# Mutating a nanobody against an Impact N-terminal domain-containing protein

The starting design is a 112-residue nanobody that sits across the strands and nearby loops of an Impact N-terminal domain-containing protein from Halobacteroidaceae. The structures and binding outcomes here are all predictions, with no affinity measurements behind them.

Target: MQDKYKTIAENYRVQLKIDKCTFVVSAANVQTVKGAEDFIARVAEEFPDVKHNDVYAFKIGLGSNSIEKASDAGEPAGSAGPPLLQAINGAEITNVVIVVTRYFGGKHGIGGLIRAYGKCGREVIKEAGVIEKERHLTIGIGVPYDSMGKVINDLEGHHGKIKDTKYTNDGVEVIAVMKPSYLEEFKERITEITGGQAEFRQLEEEFR

Starting nanobody: EVQLVESGGGLVQAGGSLRLSCVASGIKISDKILAWYRQPPGNERDWVATILDDDTGDADSVKGRFTVSRDNAKNTLYLQMNSLEPEDTATYYCWDKTSRIWGQGTLVTVSS

Here is the predicted structure of the unmutated complex.
């Protein structure tokens, strides 16, 4: 599991003229699908004067659990959203949404649109800048009462930070924050310490 | 810093005409997407008209009555409003869509 991820350094808007068309490209750092969707809606409301104000792509999260979405809106299929998503993936960033607003006529060919929207994605990412950030996991560890002390001691020895302790009828749940790279080894040790009686749940993912 | 300053608003009778001006500083308007918006009393801002290069677009509510134009030498955006109706009463704003800079607005009141 990765401890670090890349995203845009700041929210950014750029205007580009490509083949007699003007494009306004808006990018934002977002951490949820809802955040991406809210940004898309806000940009669309800002540009009621154009038909193509809902072209977008976004990526949320890391690895096989990442969520990617793209929309051509009123553009020909595959000509707008997919090139933007390819720009995001080519820059190896996540937690980002890009919305493109195309003003007035000009280019009508699908190949030209693919190239133009790809350039829009690459240019807004370049101008916004790319920054590396840290990622942490919050984990719940449910253990029997007599294992609590051993679990706490082991957790602190492996760069875990105890956030809270919640008592239950059957034992205790320790709430801890750690880097994702430590999680698998930590689970193996705690399973051994508790004789297979530990229960793990991932509570949240923190993008710092 | 970029500033947009609207002028030319006032009181006019229905059927009359006004020309609004928006003088820009800190940018050259020649390659910008510039727009007029209006905010009727107690309502949200509504798009009126946009100009980019030689191309213009306008809202259906003003089509055929309002004309957006610009003078690049004077760095000024214009809105010519003809056949004014009481429902055109609003504060009119100019906006540079890329920099997201609004003007302060100019009030137009159309009496019946």
């Amino acid at each position: 599991m990765q401890d670090k991820y890349k995203t845009i350094a700041e929210n950014y808007r750029v205007q580009l003229k490509i083949d007699k068309c003007t494009f306004v490209v808006s990018a934002a750092n977002v951490q949820t699908v809802k955040g991406a969707e809210d940004f898309i809606a806000r940009v669309a409301e800002e540009f009621p004067d154009v038909k193509h104000n809902d072209v977008y792509a976004f990526k949320i999260g890391l690895g096989s659990n990442s969520i990617e979405k793209a929309s051509d809106a009123g553009e020909p299929a595959g000509s707008a959203g997919p090139p933007l998503l390819q720009a995001i993936n080519g820059a190896e960033i996540t937690n980002v949404v890009i919305v493109v607003t195309r003003y007035f006529g000009g280019k009508h060919g699908i190949g030209g649109l693919i190239r133009a929207y790809g350039k829009c994605g690459r240019e807004v990412i370049k101008e916004a800048g790319v920054i590396e950030k840290e990622r942490h996991l919050t984990i719940g560890i449910g253990v029997p009462y007599d294992s609590m002390g051993k679990v706490i001691n082991d957790l602190e020895g492996h760069h875990g930070k105890i956030k809270d302790t919640k008592y239950t009828n059957d034992g205790v749940e320790v709430i801890a924050v750690m880097k994702p790279s430590y999680l698998e080894e930590f689970k193996e040790r705690i399973t051994e310490i508790t004789g297979g009686q530990a229960e793990f749940r991932q509570l949240e993912e923190e993008f710092r | 810093e970029v500033q947009l300053v609207e002028s030319g608003g006032g009181l006019v009778q229905a059927g009359g005409s006004l020309r609004l001006s928006c003088v820009a500083s800190g940018i050259k308007i020649s390659d910008k997407i510039l727009a007029w918006y209006r905010q009727p009393p107690g309502n949200e801002r509504d798009w009126v008209a946009t100009i980019l290069d030689d191309d213009t677009g306008d809202a259906d509510s003003v089509k055929g009555r309002f004309t957006v134009s610009r003078d690049n030498a004077k760095n000024t955006l214009y809105l010519q409003m003809n056949s004014l109706e009481p429902e055109d009463t609003a504060t009119y704003y100019c906006w540079d869509k890329t920099s997201r800079i609004w003007g302060q607005g100019t009030l137009v009141t159309v009496s019946s």

Numbering is sequential along each chain, not by an antibody scheme. In CDR1, Ile33 rests against target Gln15, Thr22 and Tyr103. In CDR2, Thr50 hydrogen-bonds to target Asp49, Leu52 meets target Thr22, Tyr103 and Phe104, and Asp53 pairs with target Lys17. In CDR3, Lys97 and Arg100 form salt bridges with target Asp49 and Glu46, respectively. Framework Trp47 lies against target Pro48 and Asp49.

Each step mutates the baseline, the best design so far.

## Asp31 to Thr, Ile33 to Ala, Asp55 to Ala

Predicted affinity is about unchanged. Thr31 keeps the backbone hydrogen bond to target Gln15, which needs no particular side chain. Ala33 reaches only target Tyr103, and Ala55 leaves target Phe104. The contacts do not explain why the lost packing costs so little.

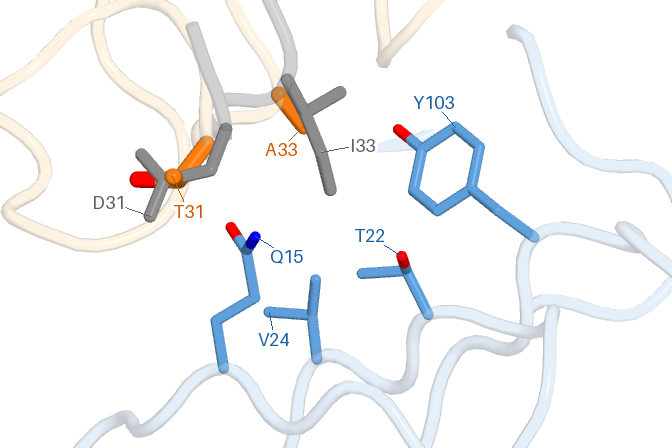
Ile33 to Ala and Asp31 to Thr, old side chains gray and new orange, with target Gln15, Thr22 and Tyr103 in blue. In every panel, a dashed line is a polar contact in that particular model; a bond that most other predictions lack is treated as absent in the text.

## Lys97 to Arg

Predicted affinity falls sharply. Besides its salt bridge, Lys97 touches target Phe47 and hydrogen-bonds to target Tyr103 and the Glu46 backbone. With arginine, the nanobody cannot be placed reliably. The charge is preserved, so the bulkier guanidinium group may be what does not fit.

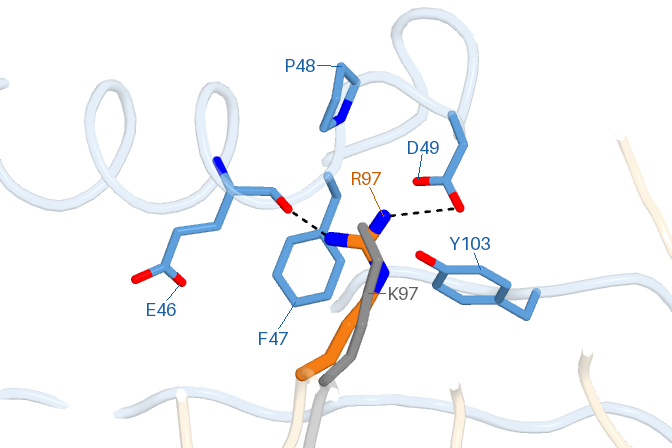
Lys97 to Arg beside target Glu46, Phe47, Asp49 and Tyr103.

## Asp31 to Glu, Leu52 to Arg, Asp53 to Ser

Computed binding stays about level. Glu31 retains the backbone bond, while Arg52 stays against target Tyr103 and hydrogen-bonds to the target's Phe104 backbone. Ser53 gives up the salt bridge to target Lys17, and binder Asp55 loses its packing. Gains and losses may cancel.

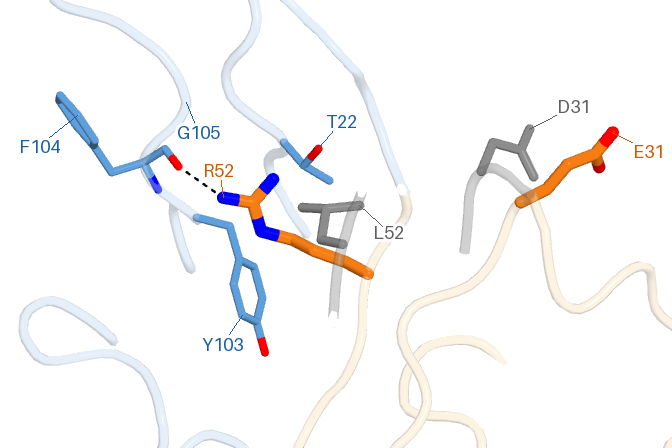
Leu52 to Arg and Asp31 to Glu, with target Thr22, Tyr103 and Phe104.

## Asp31 to Thr, Leu52 to Ile, Arg100 to Asn

This variant is inferior by the score, and its pose is uncertain. Arg100 lies against target Arg13, a like charge, but also pairs with target Glu46, which neutral asparagine cannot do. That loss or the reshaped side chain at 52 could be responsible; the step does not separate them.

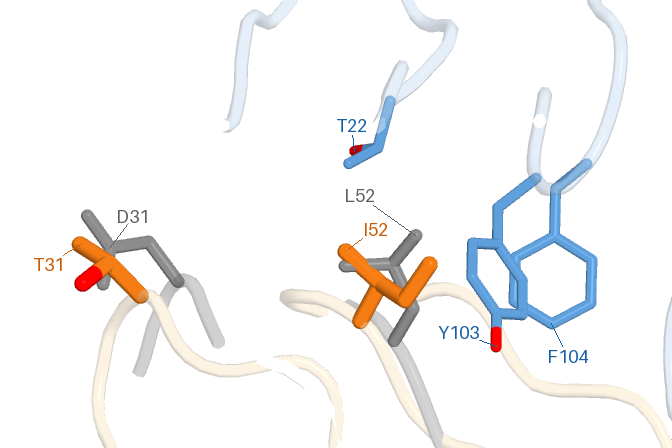
Leu52 to Ile and Asp31 to Thr, with target Thr22, Tyr103 and Phe104.

## Thr56 to Lys

Predicted affinity hardly moves. Either side chain at this CDR2 position only grazes target Phe104, so the added charge apparently finds no partner.

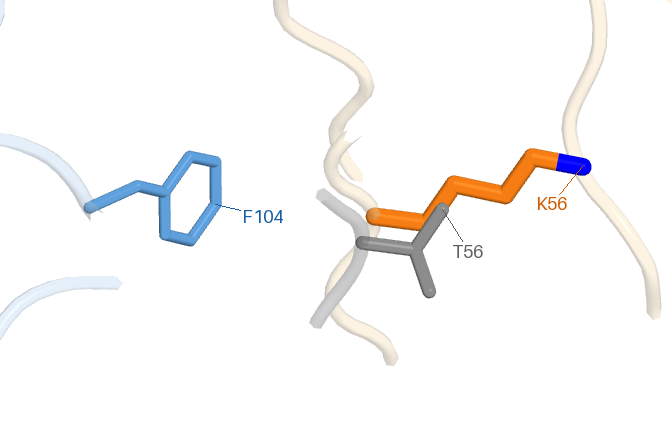
Thr56 to Lys near target Phe104.

## Ile33 to Leu, Thr50 to Met, Asp55 to Val

Computed binding goes down steeply, and no dependable pose emerges. Methionine lacks the hydroxyl that suits Thr50 to target Asp49, and leucine branches differently where Ile33 meets the target's strands. Either could disturb the fit, as could valine beside target Phe104.

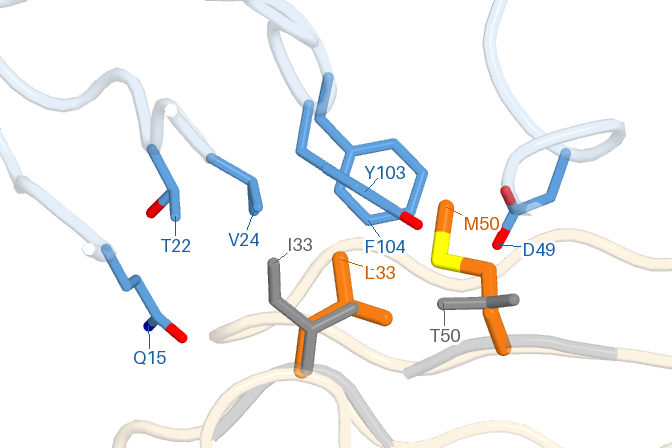
Ile33 to Leu and Thr50 to Met, overlaid on the earlier pose, with target Gln15, Thr22, Asp49 and Tyr103.

## Asp53 to Gln, Lys97 to Met, Thr98 to Gln

Together these mutations are predicted to weaken binding greatly. They remove the charges that pair with target Lys17 and Asp49 and replace the threonine that hydrogen-bonds to target Gln15. The new pose is unreliable, and no single mutation can be blamed.

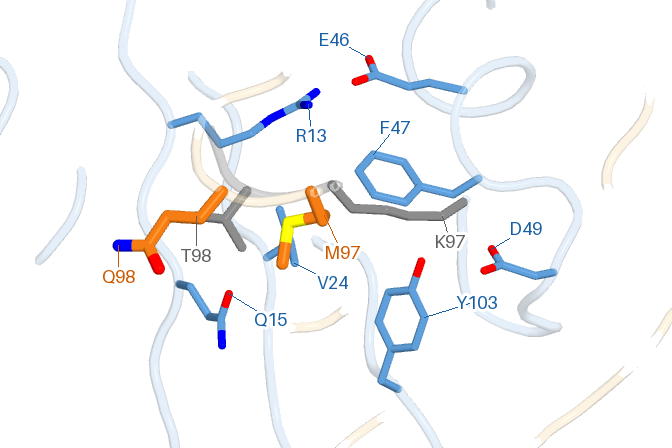
Lys97 to Met and Thr98 to Gln, overlaid on the earlier pose, with target Gln15, Glu46, Asp49 and Tyr103.

## Thr98 to His

Predicted affinity is far lower. Thr98 hydrogen-bonds to target Gln15, whereas the histidine variant has no well-defined placement. The cause could be the missing hydroxyl or the bulk of the ring.

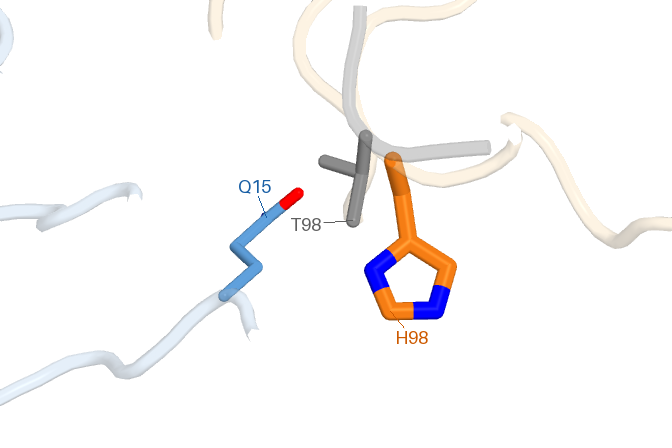
Thr98 to His, overlaid on the earlier pose, beside target Gln15.

## Thr98 to Pro

By the score, this variant roughly ties the baseline. Pro98 only brushes target Gln15, while binder Tyr37 gains packing against target Pro48. The threonine's hydrogen bond thus seems dispensable, making shape the likelier problem with histidine. The starting design remains the baseline.

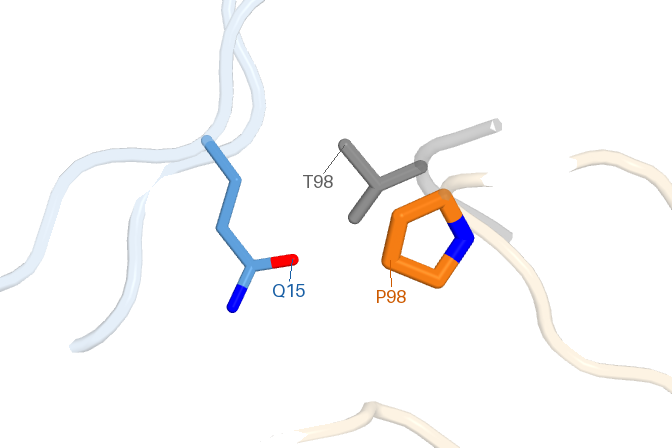
Thr98 to Pro beside target Gln15.

## Lys97 to Pro

Predicted affinity rises, and this variant becomes the baseline. Pro97 gives up the lysine's polar contacts, stays against target Phe47 and makes a backbone hydrogen bond to target Arg13. Elsewhere, Ile33 adds a backbone bond to target Gln15, Thr98 meets target Val14, and Tyr37 meets target Pro48.

Proline restricts the backbone and may settle CDR3 closer to the target's strand. A residue rich in contacts can still be worth replacing.

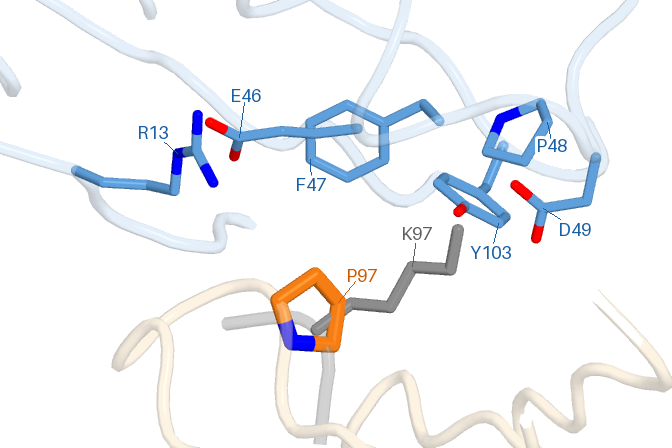
Lys97 to Pro among target Arg13, Glu46, Phe47, Asp49 and Tyr103.

## Gly57 to Arg

Computed binding goes up greatly, and the mutation is carried forward. Gly57 in CDR2 has no lasting contact, but arginine reaches the target's loops, hydrogen-bonding to the Asp49 backbone and lying against Phe104. Its long side chain and polar tip probably extend the interface onto unused surface.

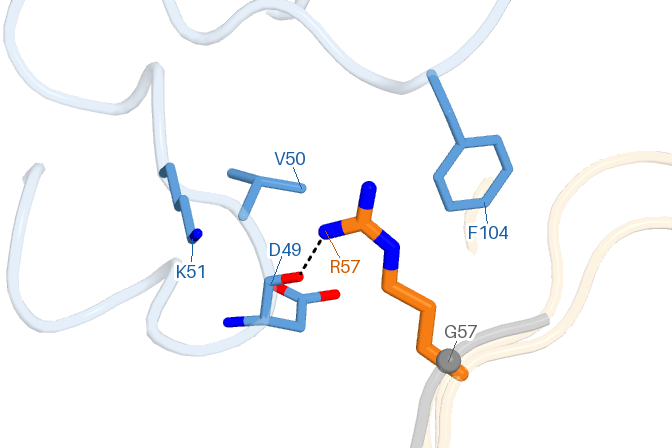
Gly57 to Arg with target Asp49, Val50, Lys51 and Phe104.

## Ile33 to Asn

This mutation is far inferior by the score. Ile33 covers target Gln15, Thr22 and Tyr103, and with asparagine the pose becomes uncertain. Since alanine is tolerated in an earlier combination, burying a polar amide is a likelier cause than lost bulk alone.

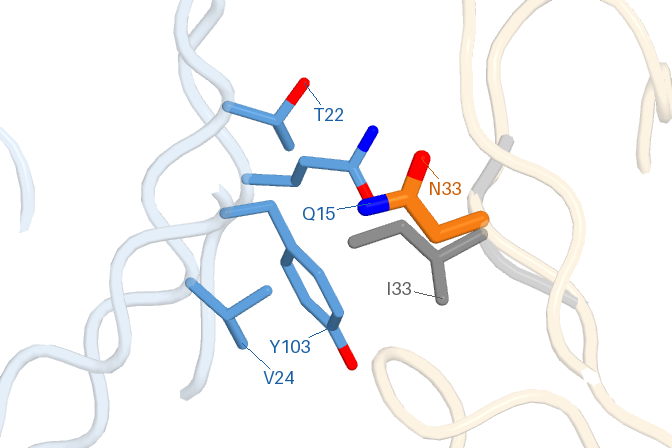
Ile33 to Asn with target Gln15, Thr22, Val24 and Tyr103.

## Asp31 to Gly, Leu52 to Val, Thr98 to Val

Predicted affinity is higher, and all three mutations join the baseline. Gly31 preserves the backbone bond to target Gln15. The shorter Val52 keeps target Thr22 and Tyr103 but leaves Phe104. Val98 drops the hydrogen bond to target Gln15 and touches target Arg13 as well as Val14.

Valine resembles threonine in shape but is nonpolar, which may suit this strand surface, although the gain belongs to the set as a whole.

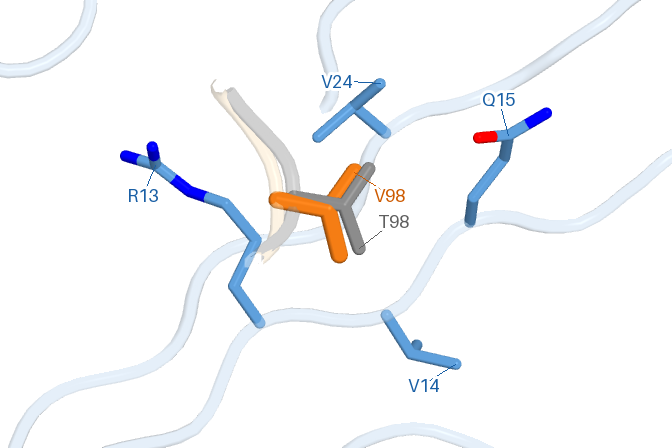
Thr98 to Val with target Arg13, Val14, Gln15 and Val24.

## Asp53 to Glu

Computed binding is essentially unchanged. The longer glutamate keeps the salt bridge to target Lys17 and adds packing against it, perhaps offset by the cost of ordering a more flexible side chain.

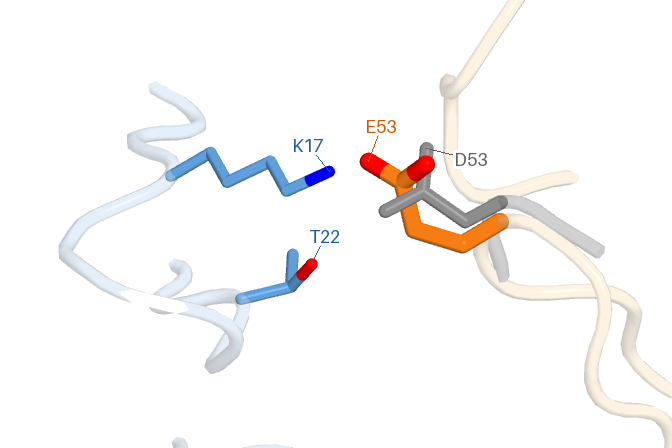
Asp53 to Glu near target Lys17 and Thr22.

## Val98 to Ile

Predicted affinity holds about steady, so Val98 stays. Isoleucine retains target Arg13 and Val14 and also reaches Gln15 and Val24. There seems to be room for another methyl group, but no clear reward.

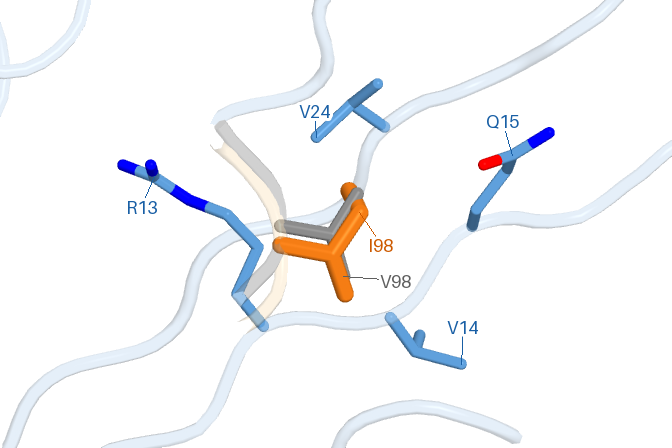
Val98 to Ile with target Arg13, Val14, Gln15 and Val24.

## Gly31 to Thr, Asp53 to Glu, Arg57 to Ile

The variant is comparable by the score and is not kept. Thr31 holds the backbone bond, Glu53 again pairs with target Lys17, and Val98 gains target Val24. In the baseline, Arg57 now rests against target Tyr103; isoleucine keeps that packing but loses the bond to target Asp49. Packing may therefore supply much of the benefit at 57, unless the other changes compensate.

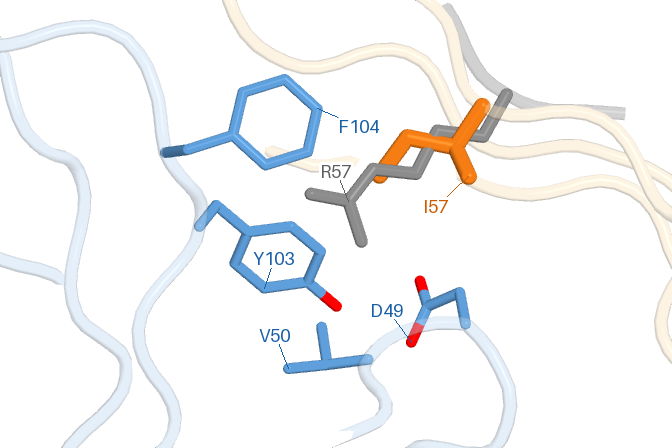
Arg57 to Ile with target Asp49, Val50, Tyr103 and Phe104.

## Asp53 to Pro

Predicted affinity is much the same. Proline forfeits the salt bridge to target Lys17 and only skims target Gln15 and Thr22, while Val52 loses target Thr22. The ion pair apparently contributes little, perhaps because water competes for both charges.

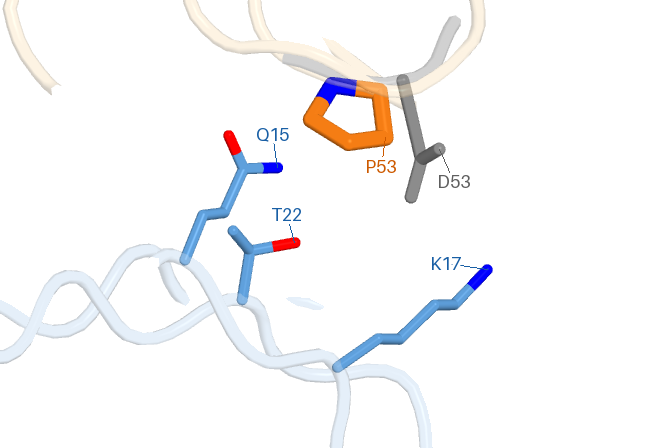
Asp53 to Pro near target Gln15, Lys17 and Thr22.

## The final design and what the target favors

The best design carries Asp31 to Gly, Leu52 to Val, Gly57 to Arg, Lys97 to Pro and Thr98 to Val. Its predicted affinity is far higher than that of the starting design, and its interface is modelled with confidence.

Final nanobody: EVQLVESGGGLVQAGGSLRLSCVASGIKISGKILAWYRQPPGNERDWVATIVDDDTRDADSVKGRFTVSRDNAKNTLYLQMNSLEPEDTATYYCWDPVSRIWGQGTLVTVSS

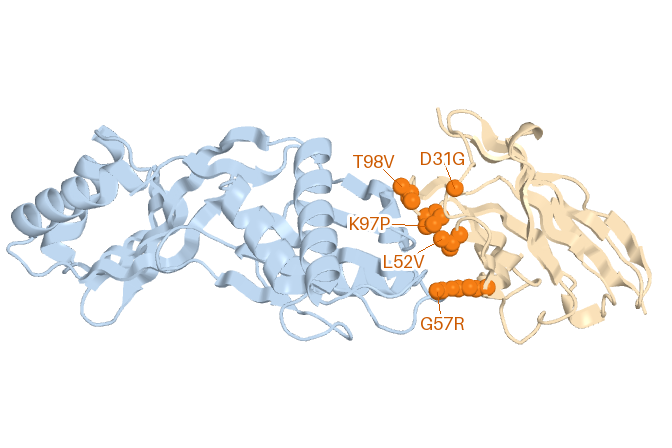
The final complex, target pale blue and binder pale orange, with side chains that differ from the start as orange spheres.

The predictions favor a binder that follows the target's Arg13 to Gln15 strand, with backbone hydrogen bonds from binder positions 31, 33 and 97, and covers target Tyr103 with positions 33, 52 and 57. The clearest preferences are proline at 97 and a side chain that reaches the target at 57, arginine or possibly isoleucine. Isoleucine suits 33, and a compact nonpolar residue suits 98. Positions 31, 52, 53 and 56 tolerate change.

Binder Trp47 and Thr50 against target Asp49, and Arg100 against target Glu46, are sensible to keep, though none is tested alone. The predictions argue against a polar amide at binder position 33 and, at least in the starting design, against arginine at 97 or histidine at 98.